# Designing a minibinder for a PASTA domain

The target is a PASTA domain-containing protein from an unclassified Mycolicibacterium, or possibly one domain of it. The site is a surface of beta strands and their adjoining loops.

Target sequence: MKFCAPFAASVLMAGGLLFAGPATAAGDDATETWTMPDVTGKTLAQAQSAIAGLSDDVTFRTVSTDMTGYARPQLSAPSWTVCATAPRPGGTITAKTTVIFGVVRLHSEPC

Starting minibinder, 64 residues: QLKTKTYKGWIFVSDPDNGEIMAFHRKTGAVLYFDKNKPPEPAKDKDGDPPLTKEDVKKLMKLQ

Predicted structure:
């Protein structure tokens, strides 16, 4: 009986490879927070850009509302001035927060 | 999801995920904030007069 088995040294496991896509730990996004910038006095367009600039990965919900009660739609963001925000300036934003801008017409309506 | 209500010239705006209700007065531009997690308190305008009573605030904190 032969005792030597040739090892099929076919390379085998070449290594190299590997592996393993990283297991991503699912974080709880409810703990990540941002600070509401003070955008009062800016145009609605500038305010929207400031919020979008808080994160490269999170897209925040933003809505605007007419502070005069006339329910005019904000169809052109550069044409509106932000007079109030929720959260208030310095307040806390999470990925679930809806940022609210209270606006009036630029140049024709004071805050 | 945005909820709005008008009362006594104030426009009250909230969202279920926000911890505060924002109110702004359509004629004066005054802004008030109410914490959903705190007891209702009367609110004053900038002249020191309370434009909203405790009951008004309680009613509006049920913005629902």
């Amino acid at each position: 009986m032969k005792f030597c088995a040739p090892f099929a040294a076919s390379v085998l496991m070449a290594g190299g490879l590997l592996f393993a896509g990283p297991a991503t730990a699912a974080g709880d996004d409810a703990t990540e927070t941002w600070t509401m910038p003070d955008v009062t006095g800016k145009t609605l367009a500038q305010a929207q850009s400031a919020i979008a600039g808080l994160s490269d990965d999170v897209t925040f919900r933003t809505v605007s509302t007419d502070m005069t009660g006339y329910a005019r739609p904000q169809l052109s963001a550069p044409s509106w001035t932000v007079c109030a925000t929720a959260p208030r300036p310095g307040g806390t934003i999470t990925a679930k927060t809806t940022v609210i801008f209270g606006v009036v017409r630029l140049h024709s309506e004071p805050c | 999801q945005l909820k709005t209500k008008t009362y006594k010239g104030w426009i009250f705006v909230s969202d279920p995920d926000n911890g505060e209700i924002m109110a702004f007065h359509r004629k004066t531009g005054a802004v008030l904030y109410f914490d959903k997690n705190k007891p209702p308190e009367p609110a004053k305008d900038k002249d020191g007069d309370p434009p909203l009573t405790k009951e008004d605030v309680k009613k509006l904190m049920k913005l629902q």

Nothing here was measured in a lab: structures and outcomes alike come from computer prediction. Each variant mutates the current lead, the best binder so far, and is compared with it. The starting design is the first lead.

## Across the binder's sheet

What happens with D to L at position 15, M to Y at 22 and V to L at 31? The binder's D15 hydrogen-bonds to the target's T98, while M22 lies against target residues A84 to A86 and V31 against A84. Predicted binding is weaker, and the complex cannot be modelled reliably. A lost polar contact or crowding over the small alanines could be responsible.

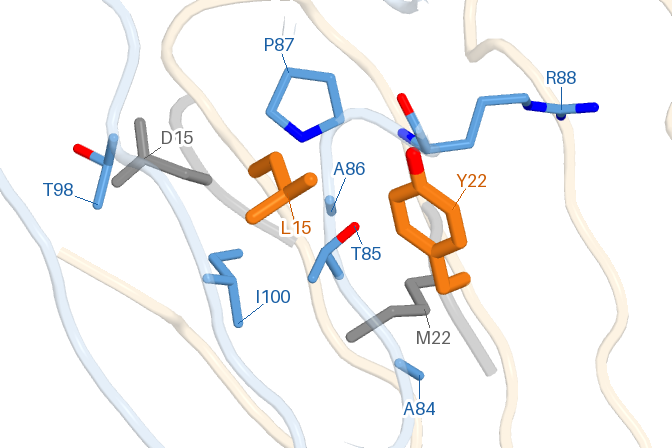
M to Y at 22 and D to L at 15, overlaid on the earlier pose near target A84 to R88, T98 and I100, with old side chains gray, new ones orange and target residues blue. Only one of the repeated predictions is pictured each time, with dashes for its possible hydrogen bonds; some don't hold up in repeat predictions, and the text doesn't count them.

How does E to D at position 20 fare? The binder's E20 forms a salt bridge with the target's R88. The variant is predicted to bind more weakly and has no dependable pose. Aspartate keeps the charge but is one carbon shorter, so it may reach the arginine less easily.

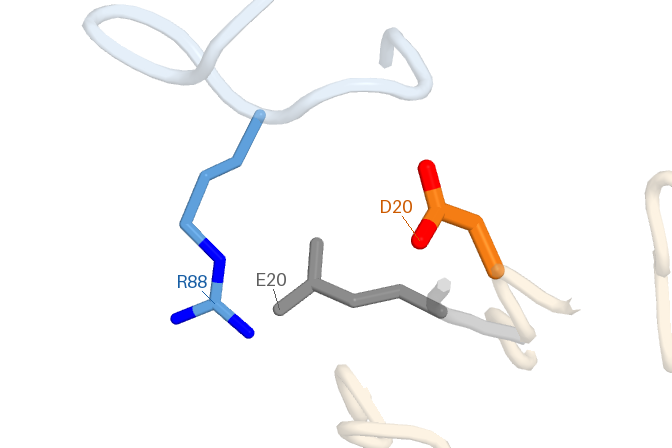
E to D at 20, overlaid on the earlier pose beside target R88.

What about N to S at position 18 with F to L at 24? The binder's loop residue N18 hydrogen-bonds to the backbone of target T98, and F24 rests on target M67. Predicted binding weakens, leaving the binder's placement uncertain. Both side chains shrink, and either could matter.

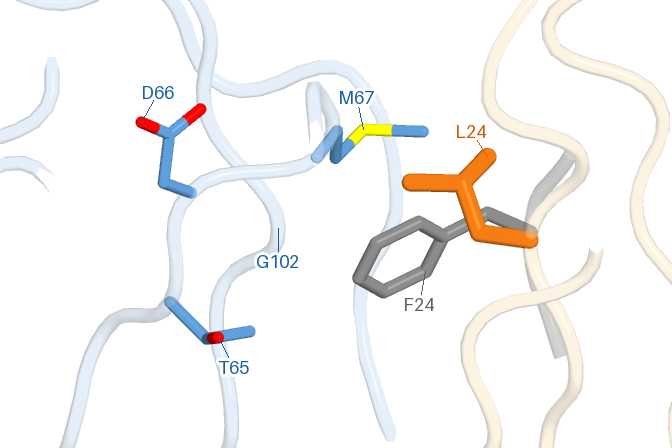
F to L at 24, overlaid on the earlier pose near target T65 to M67 and G102.

Can the aromatics trade places, with F to Y at position 24 and Y to F at 33? F24 meets the target's M67, while Y33 hydrogen-bonds to the target's T85 backbone and leans on R88. The result is weaker predicted binding, without a trustworthy pose. Phenylalanine lacks the hydroxyl that presumably makes that bond, though the hydroxyl added at 24 may also contribute.

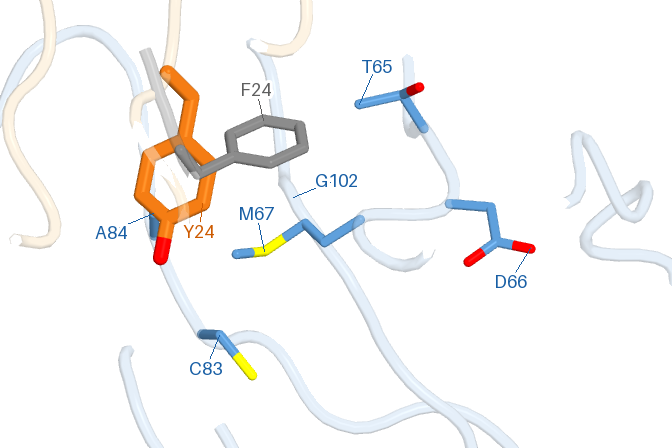
F to Y at 24, near target T65 to M67, C83, A84 and G102.

What does N to S at position 18 do alone? It replaces the amide that bonds to the target's T98 backbone. Predicted binding is weaker, and no reliable pose emerges. Serine may be too short to bridge the gap, and this mutation could by itself account for the earlier paired result.

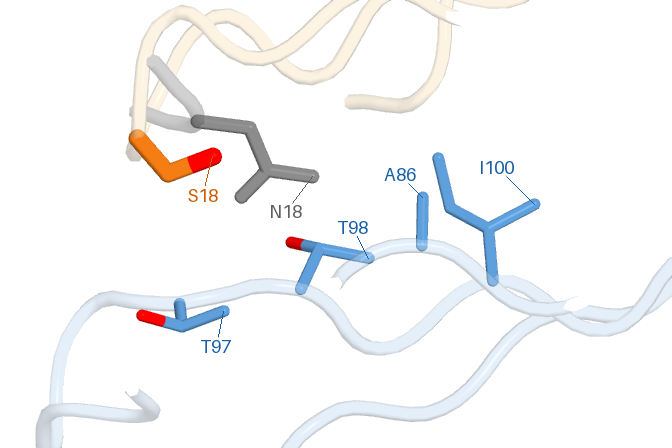
N to S at 18, overlaid on the earlier pose near target A86, T97, T98 and I100.

And F to L at position 24 with Y to E at 33? These remove the rings that touch the target's M67 and its T85 and R88, respectively. Binding is again predicted to be weaker, with the pose unresolved. Glutamate could in principle pair with R88, but any such benefit apparently fails to offset the lost rings.

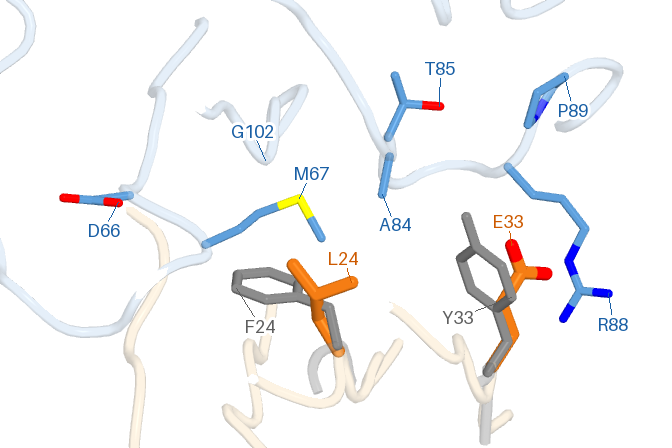
F to L at 24 and Y to E at 33, overlaid on the earlier pose near target M67, T85 and R88.

## The patch around the target's M67

What follows from I to T at position 11 and F to R at 24? The binder's I11 contacts target M67 and T68, and F24 shares M67. Predicted binding is essentially unchanged, so the starting design stays the lead. Both new residues touch M67, while T11 hydrogen-bonds to the target backbone at M67 and G69, and R24 at P110. These bonds may compensate for reduced hydrophobic surface.

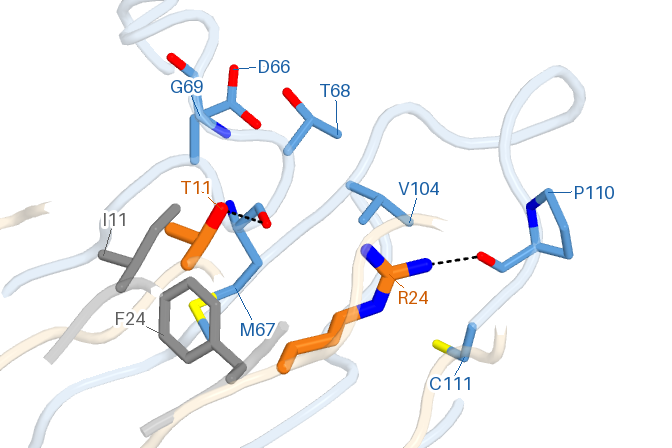
I to T at 11 and F to R at 24, near target D66 to G69, P110 and C111.

How about I to Q at position 11, F to V at 24 and Y to R at 33? I11 and F24 cover the target's M67, and Y33 meets its T85 and R88. This combination weakens predicted binding and yields no credible pose. Valine offers little reach, and arginine may repel the target's R88, but the effects cannot be separated.

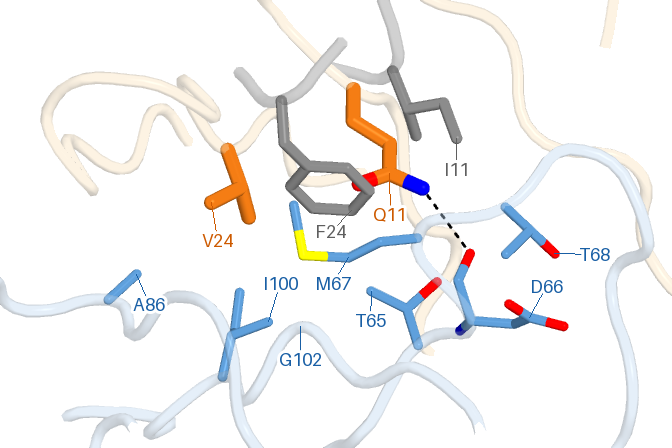
I to Q at 11 and F to V at 24, near target T65 to T68, I100 and G102.

## The loop beside the target's T98, and outlying positions

What comes of G to P at position 19? This binder loop glycine has no lasting contact with the target. Predicted binding is much stronger, and the variant becomes the current lead. Proline makes no steady contact either, but the binder's D17 gains a backbone-to-backbone hydrogen bond with target T98, and N18 now touches target A86 and bonds to its backbone. I11 loses contact with target M67. Proline restricts backbone rotation, so it probably holds the loop in a shape that suits the site.

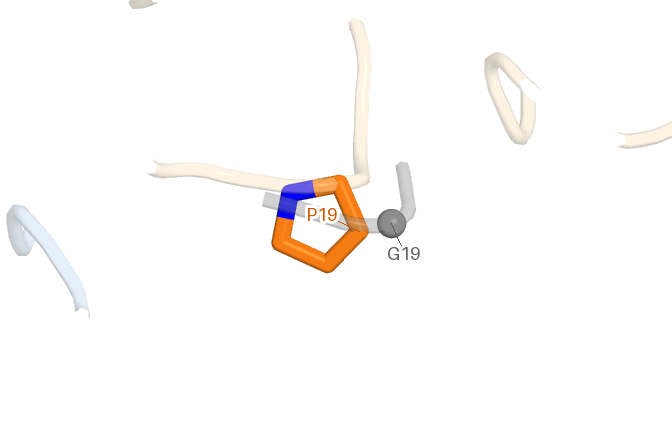
G to P at 19, with no target residue close enough to draw.

What if N to D at position 18 accompanies M to Y at 22? N18 now bonds to the target backbone at A86 and T98 and touches I100, while M22 covers target A84 to A86. Predicted binding becomes much weaker, with no reliable pose. Aspartate's side chain cannot donate hydrogen bonds as asparagine's does, and tyrosine may be too bulky, so either could be at fault.

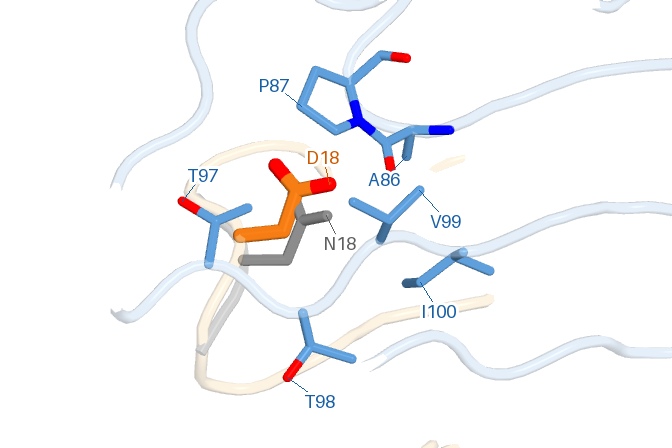
N to D at 18, overlaid on the earlier pose near target A86, P87 and T97 to I100.

How do E to D at position 20, P to V at 50 and D to E at 56 combine? E20 engages the target's R88 through a salt bridge and a backbone hydrogen bond; the other two positions have no steady target contact. Predicted binding is stronger, and all three mutations carry forward. Yet D20 only grazes target A86 to R88, V50 and E56 gain no contacts, and the binder's R26 loses a hydrogen bond to target T68. The contacts do not explain the gain, but this lead evidently tolerates a D20 that the starting design did not.

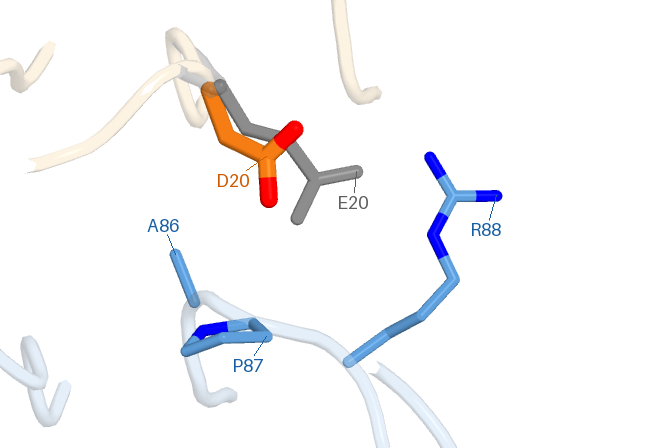
E to D at 20, beside target A86, P87 and R88.

What is the effect of P to T at position 19? The proline has no steady hold on the target. The variant's predicted binding is far weaker. Threonine makes no lasting contact, while the binder's D17 loses its backbone bond to target T98, and N18 loses its bond to A86 and its contact with I100. Much as with glycine, a more flexible residue seems to leave its neighbours poorly positioned.

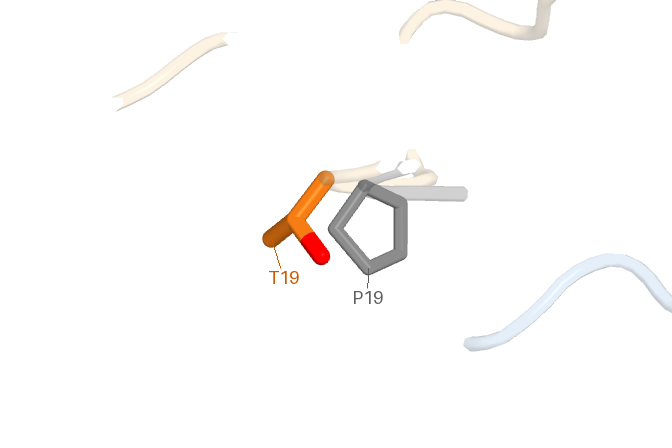
P to T at 19, with no target residue within drawing range.

## The binder's second strand

How does I to F at position 11 turn out? In the current lead, I11 touches the target's G69. Predicted binding gets weaker. F11 reaches target M67 as well as G69, and D20 engages R88, but the binder's F24 loses contact with target T65 and Y33 with A86. The larger ring may shift how the whole sheet sits.

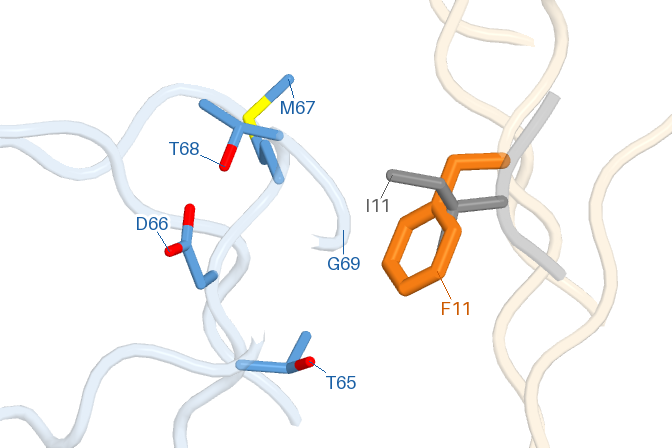
I to F at 11, beside target T65 to G69.

What does D to N at position 15 change? D15 now forms a salt bridge with the target's R61 and a hydrogen bond with T98. Much weaker binding is predicted. N15 rests against target T98 and I100 but makes neither polar contact, and D17's backbone bond to T98 disappears too. Since the two side chains are similar in size, the lost negative charge is the likely cause.

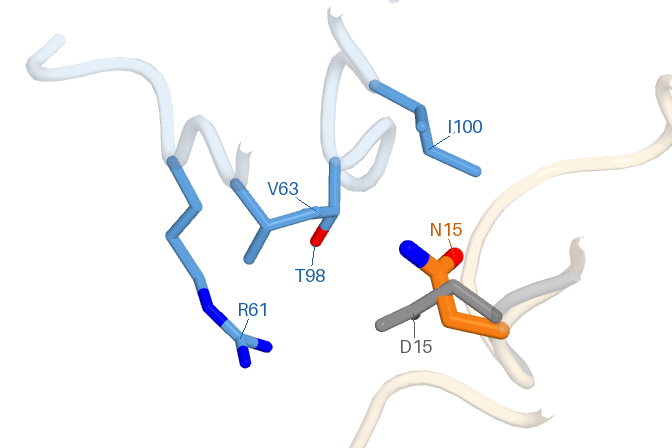
D to N at 15, among target R61, V63, T98 and I100.

What about F to V at position 12 with D to K at 49? Neither binder residue is in steady contact with the target. Predicted binding strengthens, making this the current lead. The replacements gain no contacts themselves, though the binder's I11 picks up target T68 and V13 loses T65. An indirect effect on shape or charge is possible, but the contacts give no clear explanation.

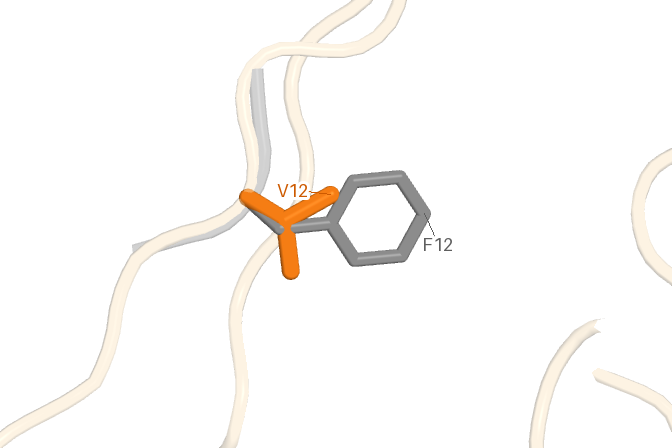
F to V at 12, with no target residue near enough to show.

## The binder's loop and its third and fourth strands

Where do P to S at position 16, D to E at 20 and F to M at 24 take the design? P16 has no steady target contact, D20 skims target A86 to R88, and F24 touches target T65, M67, A84 and G102. Predicted binding is stronger, and all three are kept. S16 makes no lasting contact, E20 restores the salt bridge and backbone bond with target R88, and M24 settles against target M67, C83 and C111. The binder's T4 gains a hydrogen bond to target T65, while D15 loses its bond to T98. Glutamate's reach and methionine's flexibility may both help, but neither is isolated.

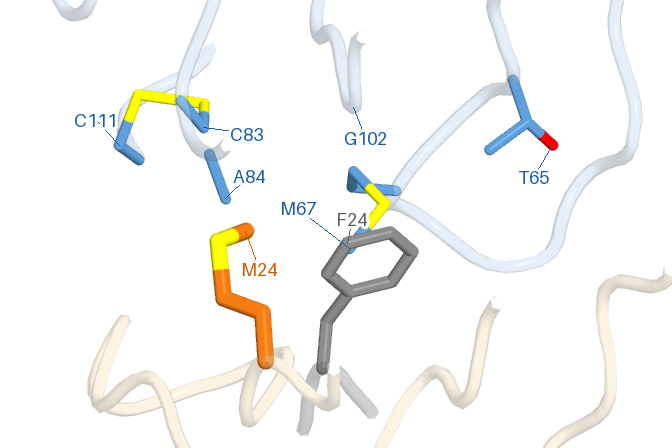
F to M at 24, near target T65, M67, C83, A84, G102 and C111.

What happens with Y to L at position 33? The binder's tyrosine hydrogen-bonds to the target's T85 backbone and lies against T85 and R88. Predicted binding is far weaker. Leucine touches target A86 and R88 but loses T85 entirely. The ring and hydroxyl probably work together, consistent with the weaker predictions for variants carrying F, E or R here.

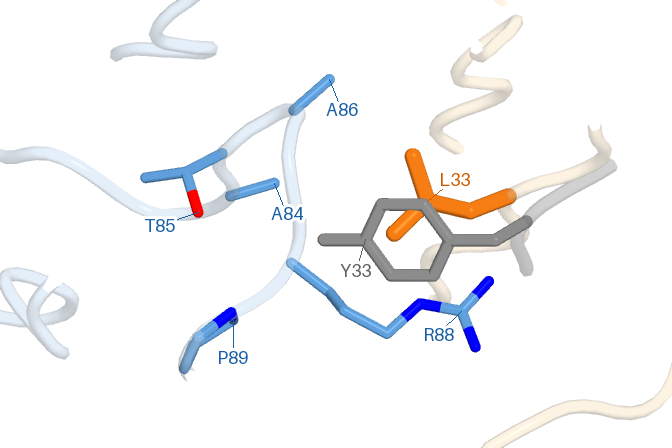
Y to L at 33, near target A84 to A86, R88 and P89.

## What this target wants from a binder

The best design is the lead that gained S16, E20 and M24. It has much stronger predicted binding than the start and a confidently modelled interface.

Final sequence: QLKTKTYKGWIVVSDSDNPEIMAMHRKTGAVLYFDKNKPPEPAKDKDGKVPLTKEEVKKLMKLQ

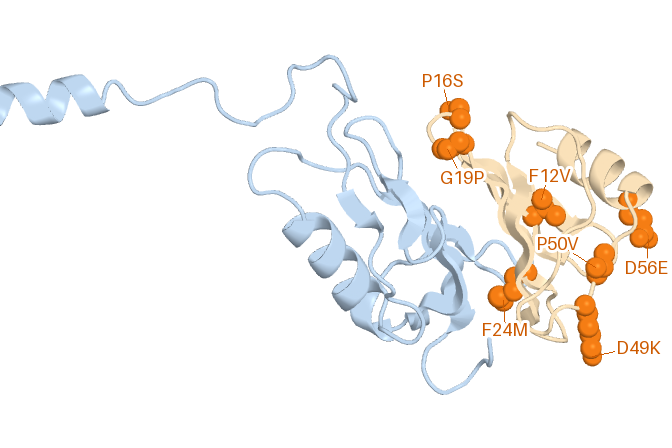
The final complex, with the target pale blue, the binder pale orange and side chains that differ from the start as orange spheres.

The predictions favor a binder loop shaped by P19, with D17 and N18 hydrogen-bonding to the target backbone at T98 and N18 also at A86. They favor a negative charge at binder position 15 facing target R61, and tyrosine at 33 bonding to target T85. Glutamate at 20 reaches target R88, though one improved lead managed with aspartate.

Between these polar contacts, the best design uses moderately sized hydrophobic side chains: I11, V13 and M24 around target M67, and M22 and V31 over target A84. Positions 11 and 24 can also accept threonine and arginine together without predicted gain.

The predictions argue against replacing the binder's P19 or Y33, neutralizing D15, shortening N18 or putting phenylalanine at 11. Tyrosine at 22 is also suspect, though it appears only alongside other mutations.